# Substitutions in a minibinder against ribosomal protein bL17

The target is the bacterial large ribosomal subunit protein bL17: MRHLKTGRKLNRTASHRKALFRNLAASLLSHESIKTTNPKALELRRVADRLISLAKSNTPHAIRLAFAYLRDKAVVKKLFTDIGGRYAGVNGGYTRVLKIGPRKGDAAPMAIIELTQRKDQKEREQERKQQKEKKQKKAKQEKAV

The starting design is a 63-residue minibinder: DREFLEDMLEFFEGLDQLPSDDPEFQRTKREFLEVEGSEDEMSDEEFRATVKQIIAEIREMLQ

Co-folded model of the target and the binder:
Amino acid sequence: MRHLKTGRKLNRTASHRKALFRNLAASLLSHESIKTTNPKALELRRVADRLISLAKSNTPHAIRLAFAYLRDKAVVKKLFTDIGGRYAGVNGGYTRVLKIGPRKGDAAPMAIIELTQRKDQKEREQERKQQKEKKQKKAKQEKAV
Amino acid sequence: DREFLEDMLEFFEGLDQLPSDDPEFQRTKREFLEVEGSEDEMSDEEFRATVKQIIAEIREMLQ
């Protein structure tokens, strides 16, 4: 029987867990599609559901709650001025999780989690596919500032 | 989600414990107003009152 020493330690290291999911949530809302491990993607879906629900009410109170979690003014502004409106007529199902297999190195099970209502969903999907092909070659080297 | 609410509560409780002249209190107040789209000046007392109200609301949700 394998002894899982780290599981309880992770659960009791609340500030590391909070910072992790804060950063994952900010990244998801900012980029609208991110890679992470399967367990993190499932948990992040719950966090994103809460944050998008806040954005749908679009009140100063909801903004302050979202800021308290995210702590990033640019992300909160995008959440409330842009993302929230995309879901005005939708109750639930704000994200989807796509399993993509193990990561190199540690073989962690990986997933993509993304907003179901992405800005320019069609354009962004086409851009992602084209950019993945080109950027994998050039992402490390040049092109960027 | 209980963990979600506890994280937010920790933030607001920490903010409320800062004196108003603390740089983090002032920066956080400024960021809230900026995100809300309010160019209005809010007194430190008004801002702290809203923080206390939110703390009370989160505590009720956790009950």

The site on the target is mostly helical. Its nonpolar surface includes V47, L51, I63, L65, F67, A68 and Y69, set among basic residues such as K18, R22, R50, R64, R71 and K73. The binder meets it with three helices bearing hydrophobic and acidic side chains.

All structures and binding outcomes here are computed, not measured. Each step makes a substitution in the template, meaning the best design so far, and only an improvement is carried forward.

## 1. E57D

In this binder, E57D is predicted to reduce binding. E57, on the binder's helix 3, lies against target H61 and hydrogen-bonds to it. Aspartate keeps the charge but is a methylene shorter, so it may reach the histidine less well. The variant has no reliable pose in which to check this.

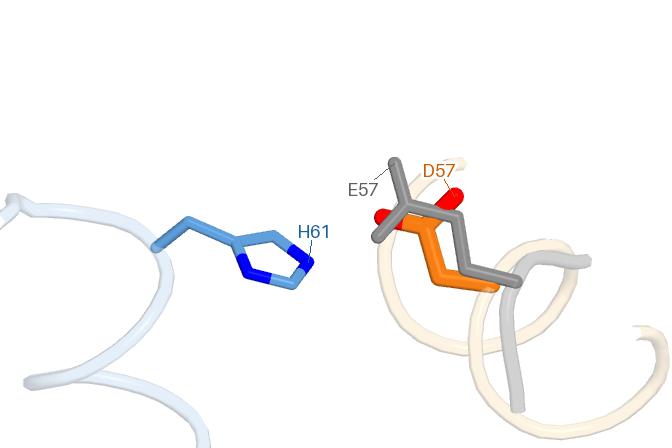
E57D beside target H61, with the variant laid onto the template's pose (old side chain gray, new one orange, target residues blue). Dashes in these pictures mark polar contacts in a single prediction; only those that persist from model to model count as bonds in the text.

## 2. E36S

The E36S variant is modelled as neither stronger nor weaker than the template. Binder E36, on helix 2, packs against target I63 and R64 and forms a salt bridge with the arginine. The variant docks differently, its serine only grazing target E43, V47 and Y69. The tie therefore says little about the value of that salt bridge, and E36 stays.

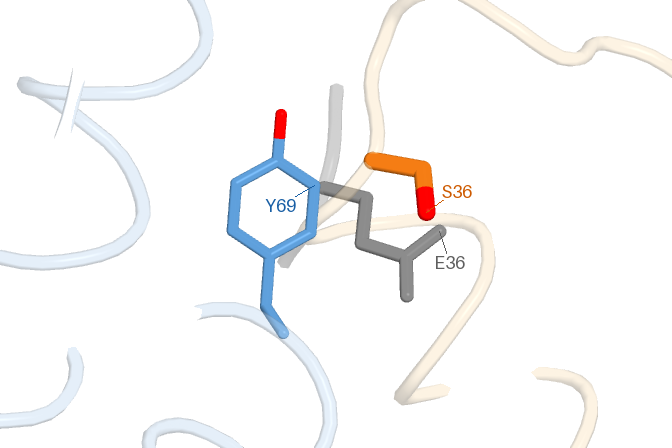
E36S near target Y69, with the old binder laid onto the new pose.

## 3. D7Y

Carrying D7Y, the binder is expected to be weaker than the template. D7, on helix 1, rests against target K18 and Y69 and forms salt bridges with R22 and R71. The variant's placement is uncertain, but a bulky, neutral tyrosine probably suits these arginines less well than a compact acid.

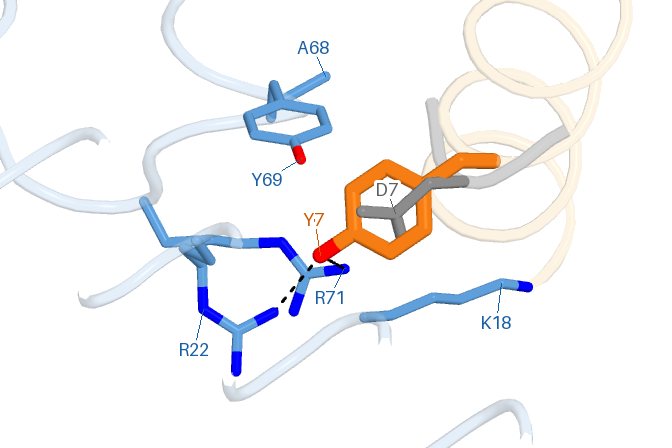
D7Y among target K18, R22, A68, Y69 and R71.

## 4. F11D

Predicted binding after F11D is worse than that of the template. Binder F11, on helix 1, contacts target F67, A68 and R71. Aspartate might seem a partner for the arginine, but it gives up the ring's broad nonpolar surface. That is a plausible cost, though no dependable pose shows it.

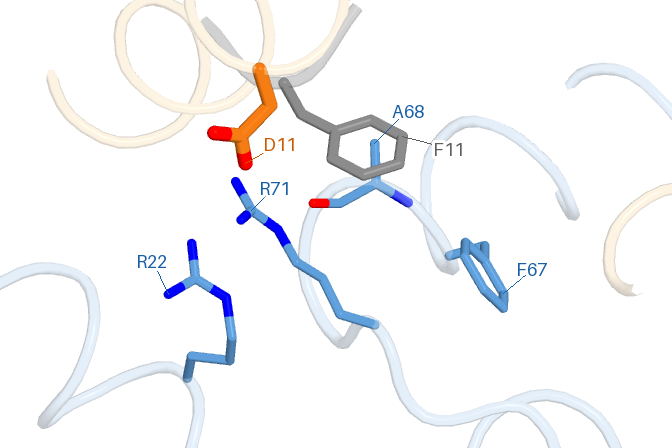
F11D laid onto the template's pose, with target R22, F67, A68 and R71.

## 5. F12R

F12R sharply reduces computed binding. The binder's F12, also on helix 1, lies over target R64, L65 and A68. The variant cannot be placed with confidence, but in the old pose its arginine would bring positive charge to a nonpolar patch beside target R64.

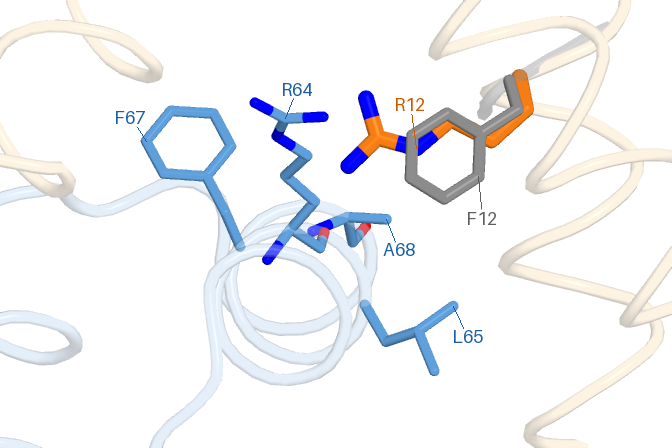
F12R overlaid on the template's pose, with target R64, L65, F67 and A68.

## 6. T50W

Built from the template, the T50W variant is predicted to be the weaker binder. T50, on helix 3, touches target R64, as do binder F12, F32 and E36. Tryptophan may be too large for this crowded spot, although its own contacts are unresolved.

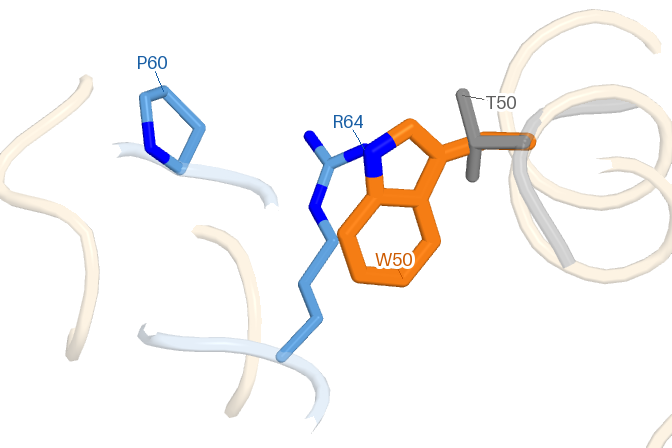
T50W in the template's pose, near target P60 and R64.

## 7. F12Q

With F12Q, the binder is expected to be weaker than the template, and no clear pose emerges. Glutamine is neutral, so charge repulsion cannot explain both results at this position. The likelier shared cause is loss of the ring's packing against target R64, L65 and A68.

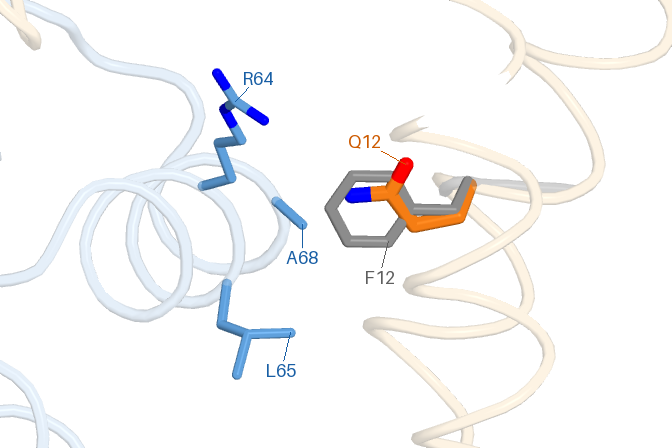
F12Q laid onto the template's pose, with target R64, L65 and A68.

## 8. D1L

Modelled binding after D1L falls below the template's. D1, in the binder's N-terminal loop, forms a salt bridge with target R46 but also sits near the like-charged E43. Leucine removes attraction and repulsion together. The attraction may matter more, though the variant's pose is too uncertain to tell.

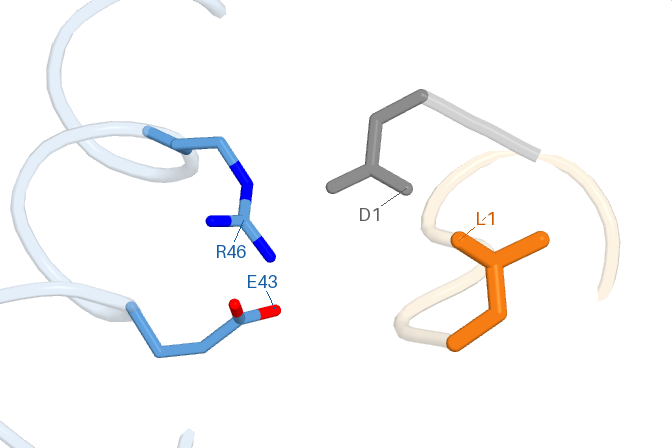
D1L overlaid on the template's pose, beside target E43 and R46.

## 9. F11L

In this binder, F11L greatly reduces predicted binding and leaves no trustworthy pose. Leucine is hydrophobic, yet smaller than phenylalanine and not flat. Together with F11D, this suggests that target F67, A68 and R71 favor the size and shape of an aromatic ring.

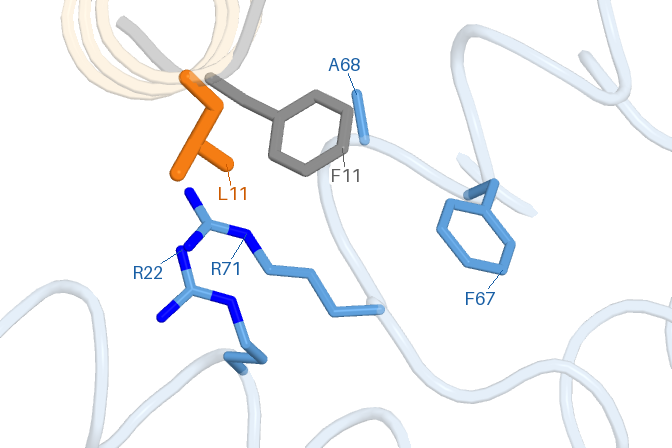
F11L in the template's pose, with target R22, F67, A68 and R71.

## 10. V35A

The V35A variant is computed to bind more weakly than the template. Binder V35, on helix 2, nestles among target I63, F67, K73 and V76. Alanine lacks valine's branches and probably underfills that space, though the new contacts cannot be read reliably.

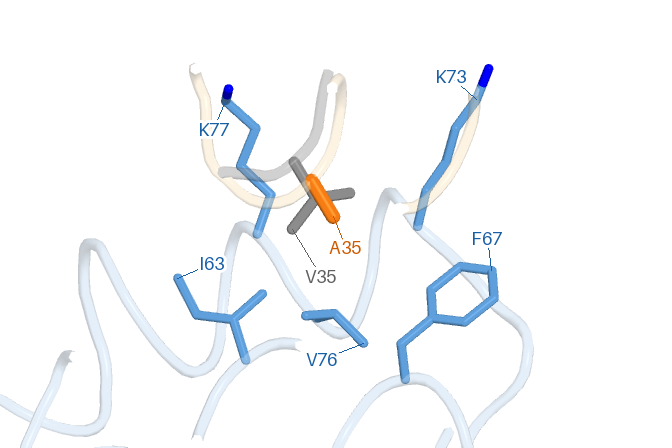
V35A among target I63, F67, K73, V76 and K77.

## 11. E10W

Carrying E10W, the binder is predicted to be weaker than the template. E10, on helix 1, forms a salt bridge with target K18. The variant has no settled pose; presumably the indole ring offers too little to repay the lost charge pairing.

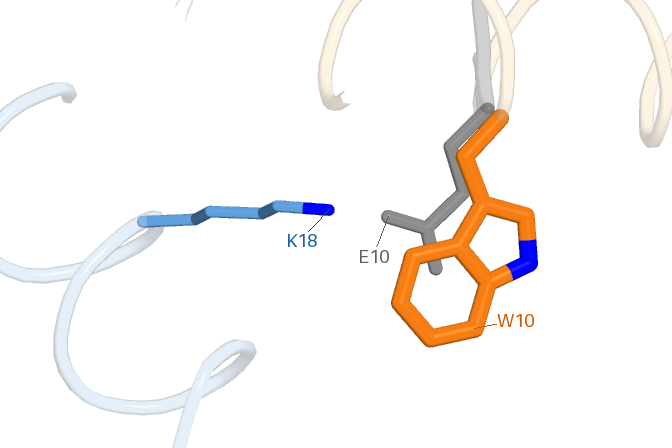
E10W laid onto the template's pose, beside target K18.

## 12. I54L

Predicted binding after I54L is better than that of the template. Both side chains, on the binder's helix 3, pack against target H61 and R64. Elsewhere, binder D1 gains contact with target R50, and binder D7 gains a backbone hydrogen bond with target R71. Binder E57 stops packing against H61 but keeps its hydrogen bond.

Leucine has the same volume as isoleucine but branches farther from the backbone, which may let the whole binder settle a little differently. This variant becomes the template.

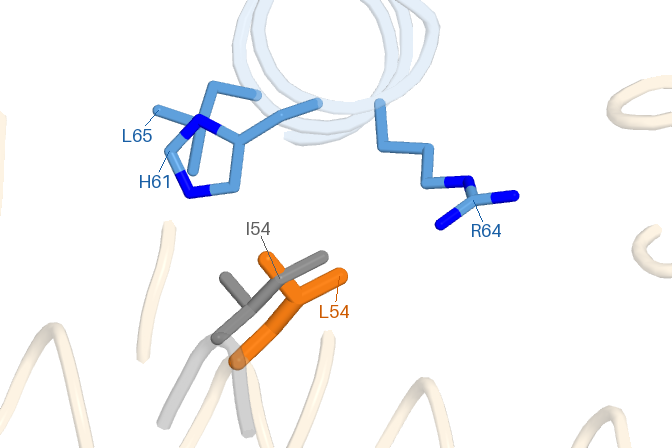
I54L with target H61, R64 and L65.

## 13. E57D

In the template carrying L54, E57D sharply reduces modelled binding. Aspartate still hydrogen-bonds to target H61, but on helix 2 binder E34 loses its packing against target K73, and binder E36 against target P60. Holding the bond with a shorter side chain may shift the binder, an inference that also fits step 1.

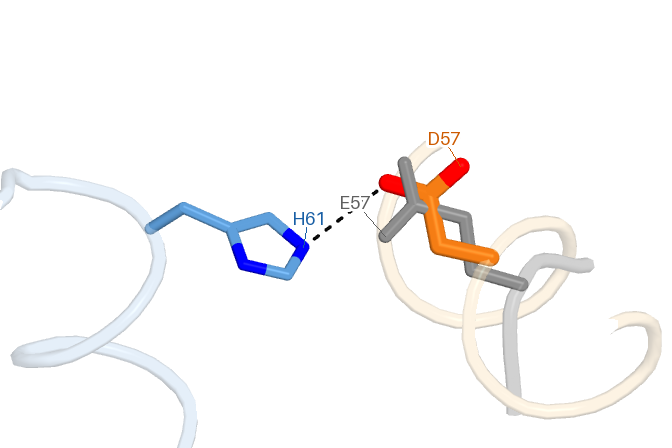
E57D beside target H61.

## 14. F32D

The F32D variant is predicted to be much the weaker binder, with no credible pose. Binder F32, on helix 2, lies against target R64 and F67. As at position 11, a nearby arginine does not appear to compensate for replacing a large nonpolar side chain with a small acid.

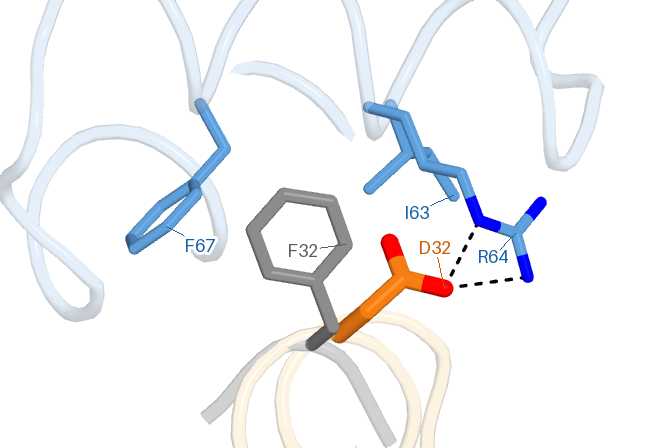
F32D with target I63, R64 and F67.

## 15. F32M

Carrying F32M, the binder is expected to be far stronger than the template. Methionine keeps the packing against target R64 and F67, while binder I58 loses its packing against target L65. These contacts do not explain so large a gain. Perhaps a flexible nonpolar chain fits here better than a rigid ring, while supplying the hydrophobic surface that aspartate lacks. F32M joins I54L in the template.

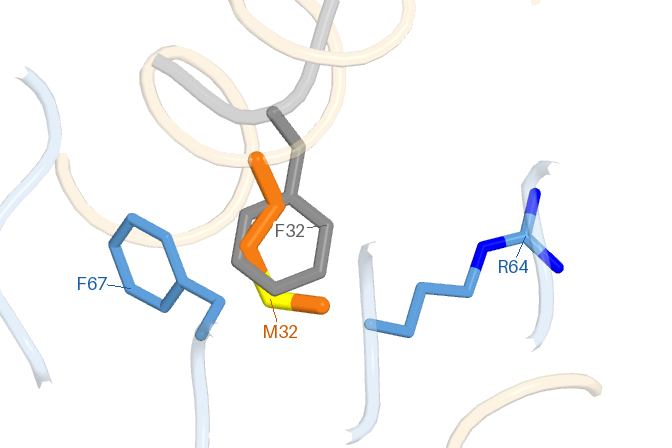
F32M against target R64 and F67.

## 16. T50I

Computed binding after T50I is on par with the template's. Isoleucine touches target R64 as threonine does, so the hydroxyl seems dispensable. Given T50W, modest size may matter more than polarity here. The template keeps T50.

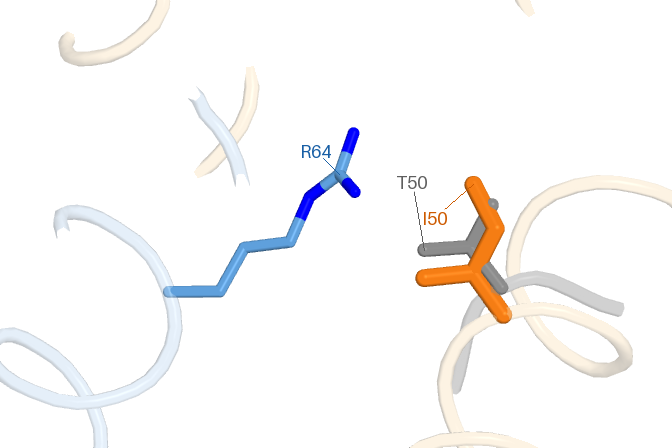
T50I beside target R64.

## 17. D1W

In this binder, D1W greatly reduces predicted binding. In the current template, D1 packs against target R50 and forms a salt bridge with it. Tryptophan keeps only the packing. Binder I58 regains its contact with target L65, while binder E34 loses packing against target K73. As with D1L, the missing negative charge is a likely cause.

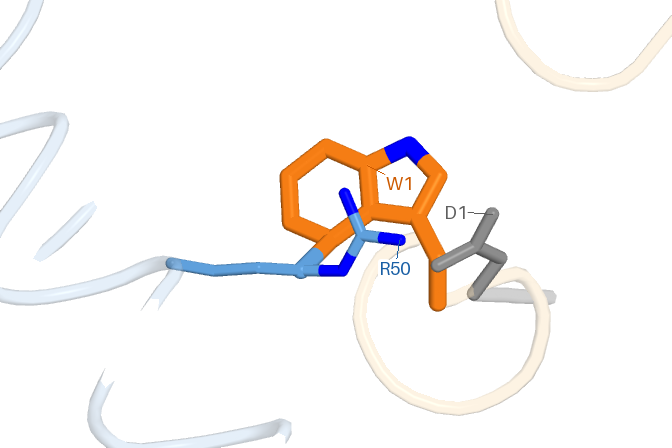
D1W beside target R50.

## 18. I58E

The I58E variant is modelled as weaker than the template. Either side chain, on helix 3, merely brushes target L65, yet packing is lost between binder F12 and target R64, and between binder E36 and target P60. The effect looks indirect: a charge here may disturb how the binder's helices sit together.

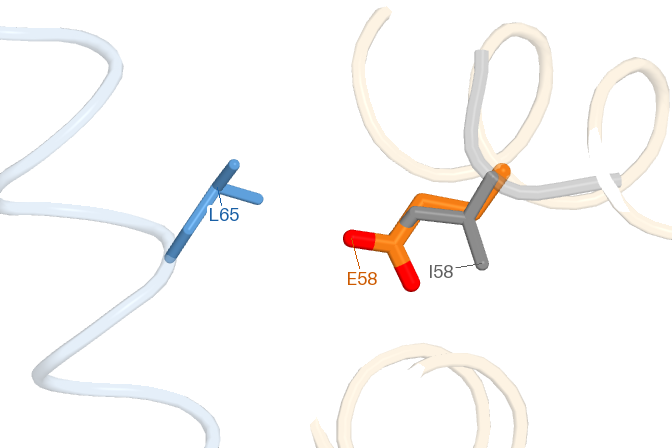
I58E near target L65.

## 19. K52R

With K52R, the binder is predicted to be no different from the template. Neither residue at this helix 3 position makes lasting contact with the target, and the charge is conserved, which fits a neutral result. K52 stays.

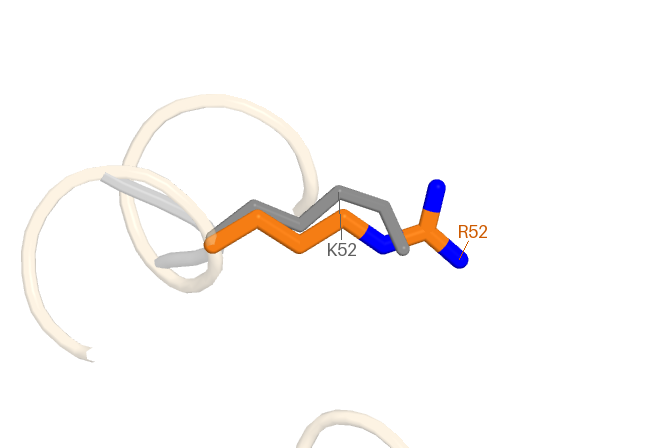
K52R, with no target residue close enough to be drawn.

## The final design and what the target wants

The best design carries I54L and F32M: DREFLEDMLEFFEGLDQLPSDDPEFQRTKREMLEVEGSEDEMSDEEFRATVKQLIAEIREMLQ

It is predicted to bind far better than the starting design, and its interface is modelled with confidence.

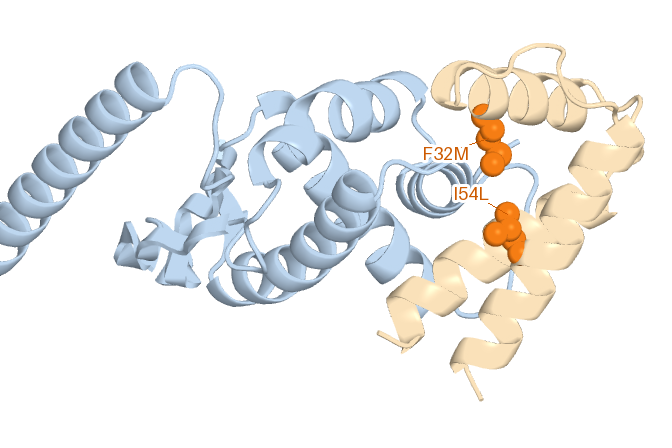
The final complex, with the target pale blue, the binder pale orange and the substituted side chains L54 and M32 as orange spheres.

The predictions favor a closely fitted nonpolar center. Binder F11 and F12 do best as phenylalanines around target A68, and V35 does better than alanine against target I63 and V76. Beside target R64, methionine is preferred at binder position 32 and leucine at 54, while 50 accepts threonine or isoleucine. Binder F4 and M8 extend the packing toward target Y69, but are untested.

Around this center, the predictions favor acids facing the target's basic residues: binder D1 with R50, D7 with R22 and R71, and E10 with K18. Binder position 57 is best left with glutamate's reach toward target H61, and 58 as isoleucine despite its scant contact.

The changes to avoid, by these predictions, are exchanging those acids for hydrophobic residues, putting polar or charged groups in the nonpolar center, shrinking binder F11, V35 or E57, and crowding position 50 with a large ring.